Q: What is the starting design, and how does it sit on its target?

The target, a lasso peptide biosynthesis B2 protein from Solirubrobacterales: MRRRPEIADARAAWWTWRAVRDVRAQLRAGAVRDVRVPAPPAVPERAGRAVRLILRRESPSCFERSLVLQRWLAAQGQPVDLIVGTEGGARGNFTAHAWLDGESQPDGHRYVEMLRLAP

The starting 93-residue minibinder: RRAERLSPDDPEYRAALQDIKQGGLLGDGRPGVEALRPSQSRRVRERIRRDGREFSRKVDAVAAAEDPARRAALKAEARDFLQERFPGLFVPR

Folding the sequences together gives this model.
């Protein structure tokens, strides 16, 4: 039985909102590798538009965004690794960034991969 | 002569690592060591900054290496340093 598209989008959106909050709390409490993103609902791939809309609206960190999106894609049969990279800086200031394998990097950065997480 | 080492198990050291994490390293991309607060002891702040300089040098060496085998070895060294001196940021303690 097919559900109506707007119901699937609403379920995906609500899940995304909760997942961002849950991931945010887990990142405050522990390491990136320990984060467990809650399972998304069983809905069609097209509902990913709602996932991406909520991610954009919630303004998550790169770590929060990447973790939530990775979990969604894995549930849709599209597993992709999450990469954490670091970049050194003047006076020992280093930064970190998270992205999904295959995504473009921000211009002007040469992040060195430190951690790679399978879904 | 053995150098004095402030252990990552030290509660003040752990609090400083939490400040780095909460100060935006895992969020808005602020440099990790810039999130240290003046309220933390000078000893802890100076050690964390020293560790940050060492880590930054190791990451730069990885980025500059052209030989794949050397690059891999330097990357492993940087990962080991990160896990030793900055536990709990990316990997479990």
């Amino acid at each position: 039985m097919r559900r109506r598209p707007e119901i699937a989008d609403a379920r995906a959106a609500w899940w995304t909102w909760r997942a961002v909050r849950d991931v945010r709390a887990q990142l405050r409490a522990g390491a990136v590798r320990d984060v467990r993103v809650p399972a998304p609902p069983a809905v069609p791939e097209r509902a990913g538009r709602a996932v991406r809309l909520i991610l954009r609206r919630e303004s998550p960190s790169c770590f929060e965004r990447s973790l939530v999106l990775q979990r969604w894609l894995a549930a849709q049969g599209q597993p992709v690794d999450l990469i954490v990279g670091t970049e050194g800086g003047a006076r020992g200031n280093f930064t970190a960034h998270a992205w999904l394998d295959g995504e473009s990097q921000p211009d002007g950065h040469r992040y060195v991969e430190m951690l790679r997480l399978a879904p | 002569r053995r150098a004095e080492r402030l252990s990552p198990d030290d509660p003040e050291y752990r609090a400083a690592l939490q400040d780095i994490k909460q100060g935006g390293l895992l969020g808005d991309g602020r440099p990790g060591v810039e999130a240290l607060r003046p309220s933390q002891s000078r000893r802890v702040r100076e050690r964390i900054r020293r560790d940050g300089r060492e880590f930054s040098r190791k990451v730069d060496a990885v980025a500059a290496a052209e030989d794949p085998a050397r690059r891999a070895a330097l990357k492993a060294e940087a990962r080991d340093f990160l896990q030793e001196r900055f536990p709990g940021l990316f990997v479990p303690r």

A: Its first helix and the following loop lie against target residues 27–32 and 93–96. Its second and third helices meet the target's strands around T86 and M114, and its tail runs past target R33. All structures and effects on binding here are computed estimates, not measurements.

Q: The first trial is E12D, in helix 1, where E12 has no steady target contact. Is predicted binding weaker?

A: Yes, much weaker. D12 makes no steady contact either, while binder L25 loses target T95 and binder L82 loses target M114. The contacts don't explain so large an effect.

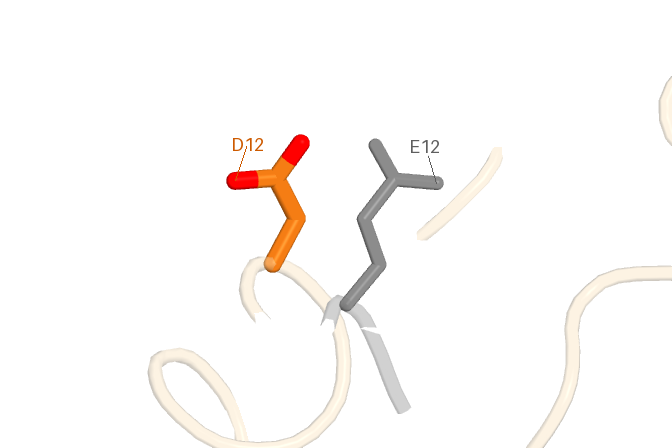
E12D, with no target residue near enough to draw; close-ups show old side chains in gray, new ones in orange and target residues in blue. Throughout, dashed lines are the polar contacts of just the one model drawn; the text counts only contacts that most of the models share.

Q: Loop residue V33 packs against target N93. Does V33A compromise binding?

A: Yes, severely in the prediction, which finds no reliable placement for the binder. Alanine may be too small to brace this loop against the target.

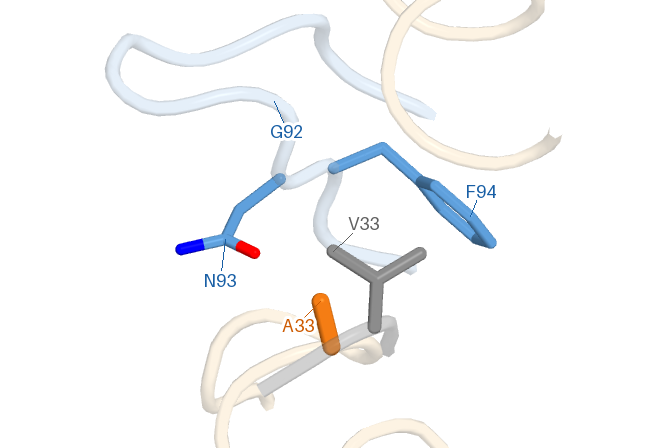
V33A beside target G92, N93 and F94.

Q: L82, in helix 3, rests on target M114. Could L82V boost affinity?

A: No, predicted affinity falls. Valine only grazes M114, probably because it lacks leucine's reach.

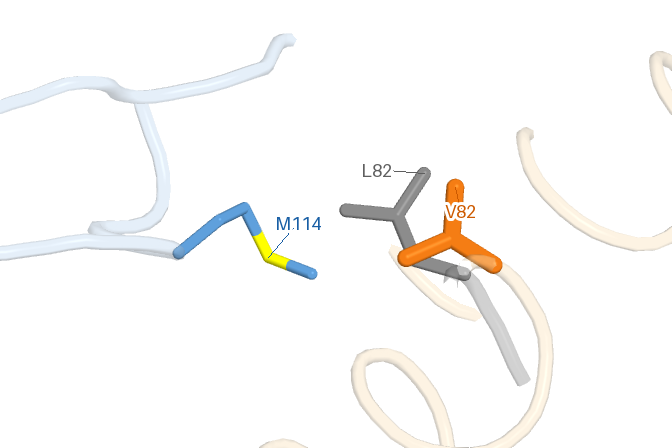
L82V beside target M114.

Q: L25, in helix 1, lies against target F94, T95 and A96. Does L25K make a weaker binder?

A: Yes, a far weaker one is predicted, with no dependable pose. Lysine presumably puts a charge where nonpolar packing is needed.

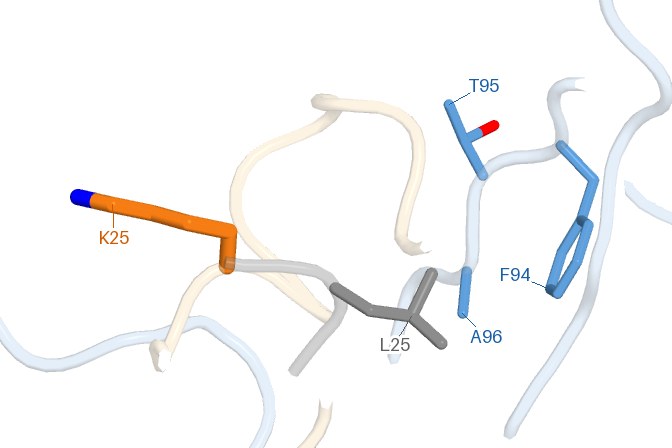
L25K beside target F94, T95 and A96.

Q: V62, in helix 2, packs against target V112. Does V62Q compromise binding?

A: Yes, modelled binding drops sharply and the pose becomes uncertain. A longer, polar side chain seems a poor partner for the target's valine.

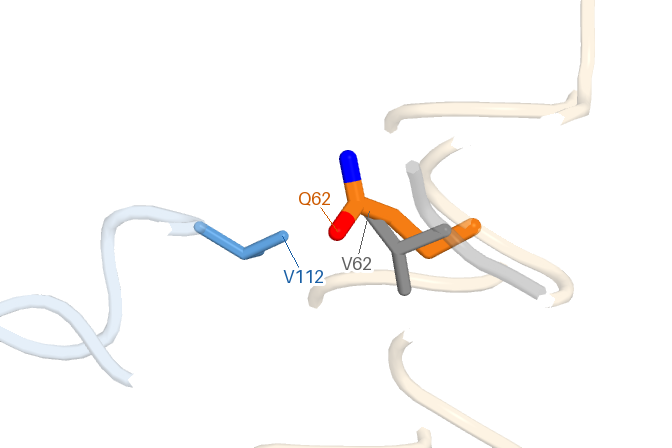
V62Q, overlaid on the earlier pose, beside target V112.

Q: Could V62W, at that same contact with target V112, boost binding?

A: No, it is expected to reduce binding greatly, again without a convincing pose. Tryptophan is hydrophobic but bulky, so both substitutions suggest that this spot suits a compact nonpolar residue.

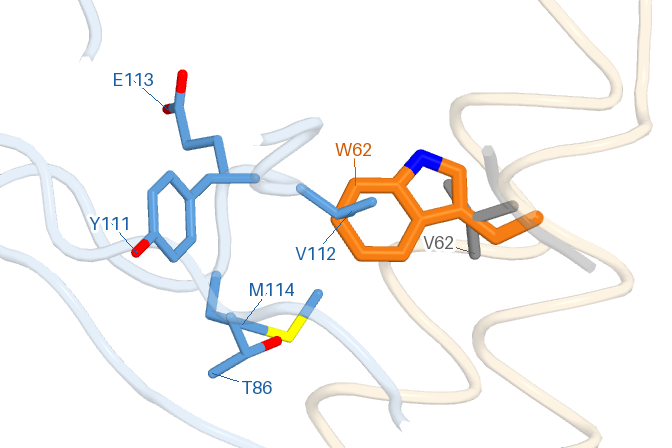
V62W, overlaid on the earlier pose, beside target T86 and residues 111–114.

Q: Neighboring A63 only brushes target R110 and V112. Does A63R weaken binding?

A: It is predicted to be stronger, in fact, and becomes the best design so far. R63 packs against target V112, although binder F90 loses target T86. Arginine's long hydrocarbon stem probably reaches surface that alanine cannot.

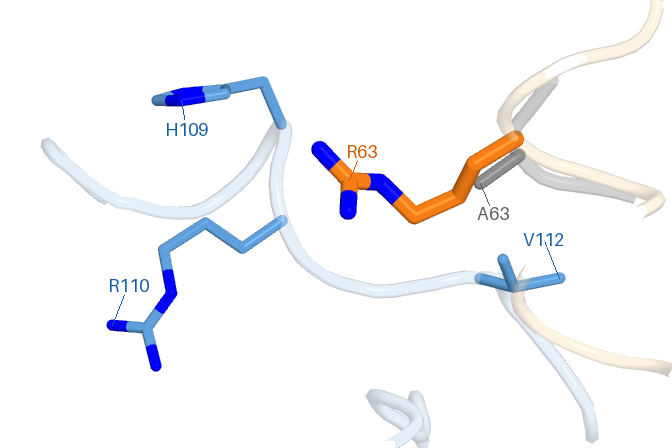
A63R beside target H109, R110 and V112.

Q: With A63R carried forward, does L25G, at the contact with target F94, T95 and A96, compromise binding?

A: Yes, heavily, by the prediction. G25 has no steady contact, and binder Q18, L26 and K75 lose their contacts with target R28, V32 and V112, respectively. Taken with L25K, this suggests that the position needs a substantial nonpolar side chain.

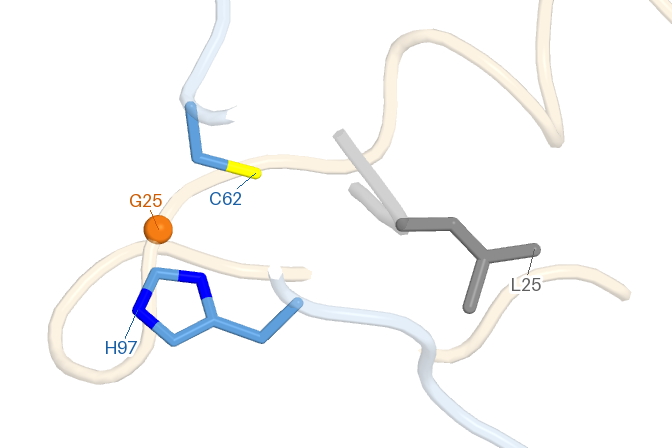
L25G beside target C62 and H97, with the old binder overlaid on the new pose.

Q: In the tail, F90 packs against target F63, V84 and A96, and its backbone hydrogen-bonds to target V32 and R33. Could F90L boost binding?

A: No, computed binding declines. Leucine keeps those packing partners, but the backbone bonds disappear, as does the one from binder L89 to target V32. The phenyl ring may hold the tail where those bonds can form.

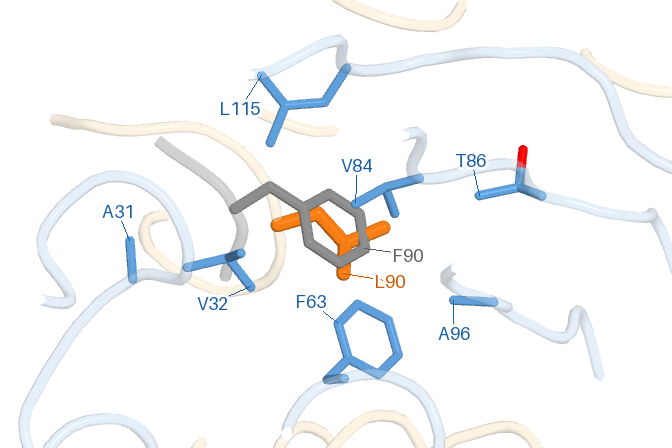
F90L among target V32, F63, V84, T86 and A96.

Q: Loop residue G32 now just skims target F94. Is the binder weaker with G32P?

A: No, it is predicted to be stronger, making this the best design so far. P32 packs against target F94, and binder F90 regains target T86. Proline offers a nonpolar ring to the aromatic side chain and may also stiffen the loop.

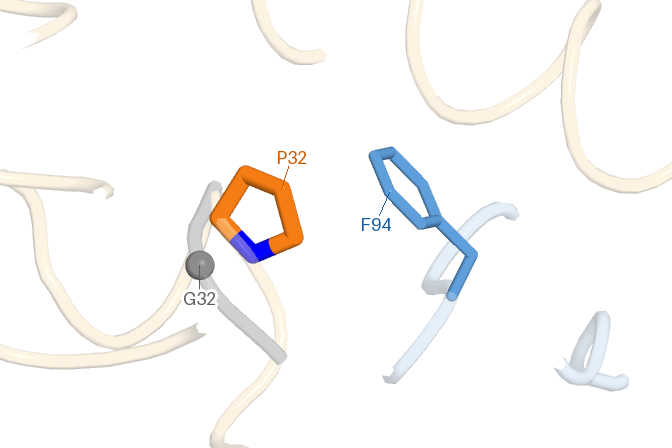
G32P beside target F94.

Q: R30, in the same loop, scarcely touches target T95. Does R30L compromise binding relative to the A63R/G32P design?

A: Yes, the predicted loss is large. L30 reaches target F94, and binder V59 gains target T86, but binder K21, Q22 and L25 lose contacts with target L27, R28 and T95, respectively. The new packing may come at the cost of displacing helix 1.

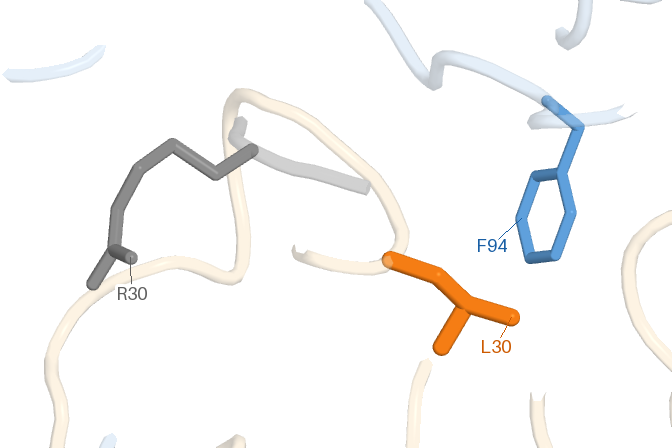
R30L beside target F94, with the old binder overlaid on the new pose.

Q: Q22, in helix 1, lies against target R28. Could Q22R boost affinity?

A: No, it lowers predicted affinity. R22 still touches R28, but binder Q18 and K21 lose hydrogen bonds to the backbone of target R28 and L27. Repulsion between the two arginines could be responsible.

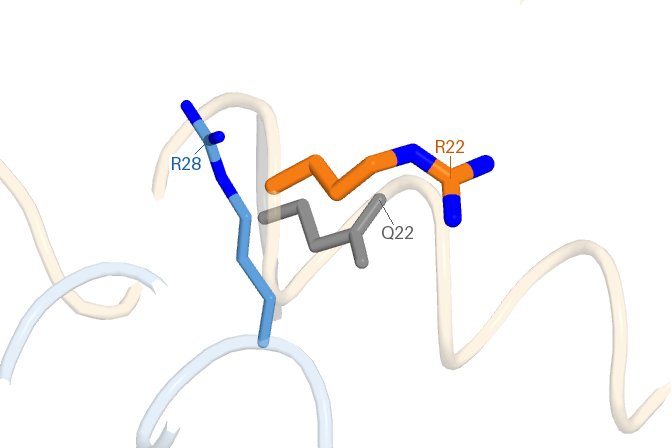
Q22R beside target R28.

Q: F90 now packs against target F63, V84, T86 and A96, with a backbone bond to target R33. Does F90K weaken binding?

A: Yes, greatly, according to the prediction. K90 merely grazes target R33, and binder L89 loses its backbone bond to target V32. New contacts around target M114, L115 and L117 apparently cannot compensate. A charge probably suits this largely nonpolar pocket poorly.

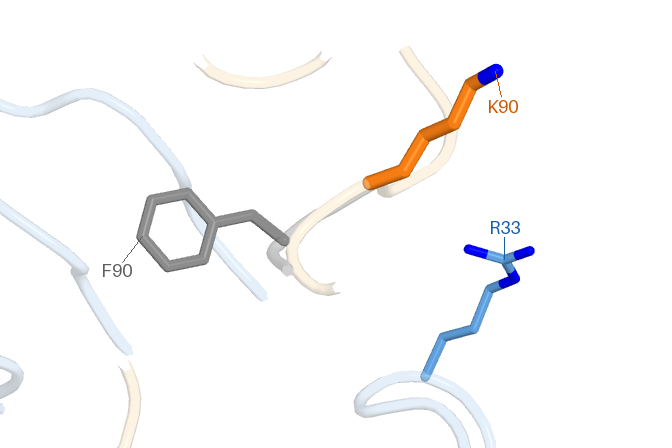
F90K beside target R33, with the old binder overlaid on the new pose.

Q: Does F90Y, at the same pocket, compromise binding?

A: Yes, modelled binding is weaker, though less so than with lysine. Y90 packs against target R33 instead of the pocket residues, and the backbone bonds from binder positions 89 and 90 vanish. The pocket may not accommodate the added hydroxyl.

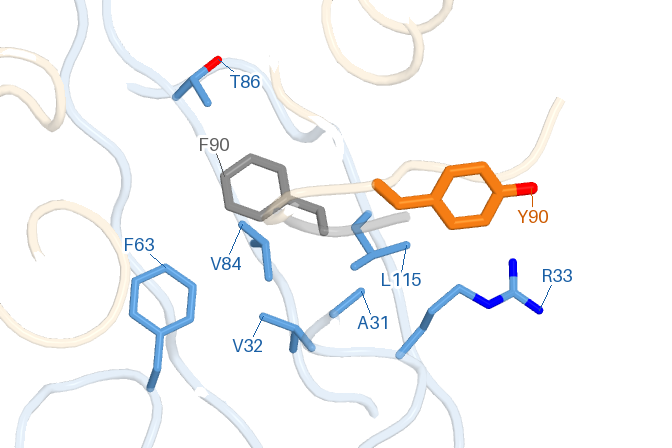
F90Y near target V32, R33, F63, V84 and T86.

Q: L26, in helix 1, packs against target V32 and F63, and has a backbone hydrogen bond with target S61. Could L26I boost binding?

A: No, a steep drop is predicted. I26 keeps target F63 but shifts toward A96, H97 and A98. Binder G27 gains a backbone bond to target A96, while the tail loses its bonds to target V32 and R33. Branching nearer the backbone may force a different fit.

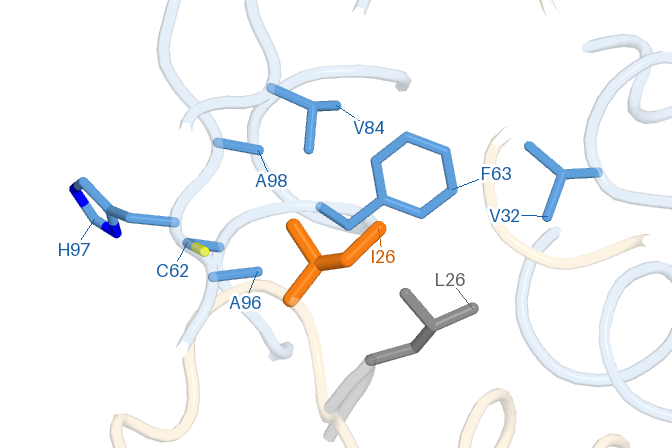
L26I among target V32, F63, A96, H97 and A98.

Q: G24, also in helix 1, has no steady target contact. Does G24L make a weaker binder?

A: No, the prediction is a stronger one, and the mutation is kept. L24 takes over target F94 and T95 from binder L25, which now meets target V32, F63 and S61. Binder K21 gains a hydrogen bond to the backbone of target R28, while binder Q22 loses its contact there. The extra leucine seems to reseat the helix over more nonpolar surface.

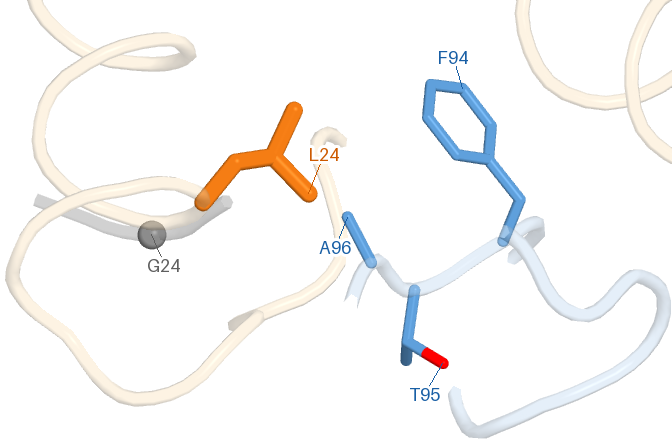
G24L beside target F94, T95 and A96.

Q: Which design is best overall?

A: G24L/G32P/A63R, which has a confidently modelled interface and is predicted to bind far better than the start.

Its sequence: RRAERLSPDDPEYRAALQDIKQGLLLGDGRPPVEALRPSQSRRVRERIRRDGREFSRKVDAVRAAEDPARRAALKAEARDFLQERFPGLFVPR

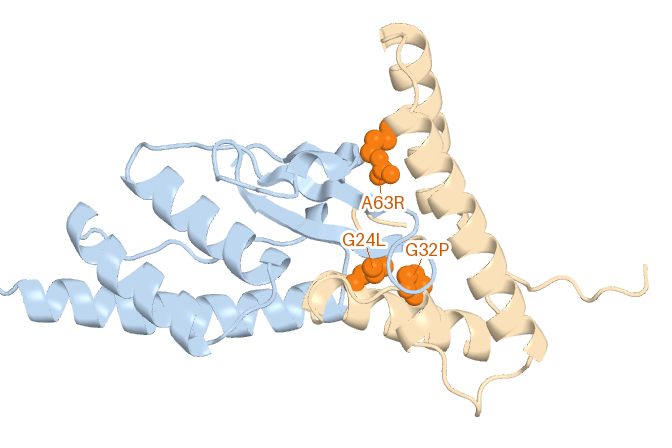
The final complex, with the target in pale blue, the binder in pale orange and the changed side chains as orange spheres.

Q: What does this target want from a binder?

A: The predictions favor nonpolar cover for target N93–T95, supplied by binder L24, P32 and V33, with L25 against target V32 and F63. They favor phenylalanine at binder position 90, filling the pocket of target F63, V84, T86 and A96 while the tail's backbone pairs with target V32 and R33. At target V112, they favor compact V62 beside long R63. Binder Q18 and K21 add hydrogen bonds to the target backbone around R28, and binder F55 and R79 cover target M114.

They disfavor smaller side chains at binder positions 25, 33 and 82, lysine at 25 or 90, glutamine or tryptophan at 62, and arginine at 22, facing target R28. Added contact can backfire, as with R30L, and even conservative swaps such as E12D, L26I and F90Y lower predicted binding.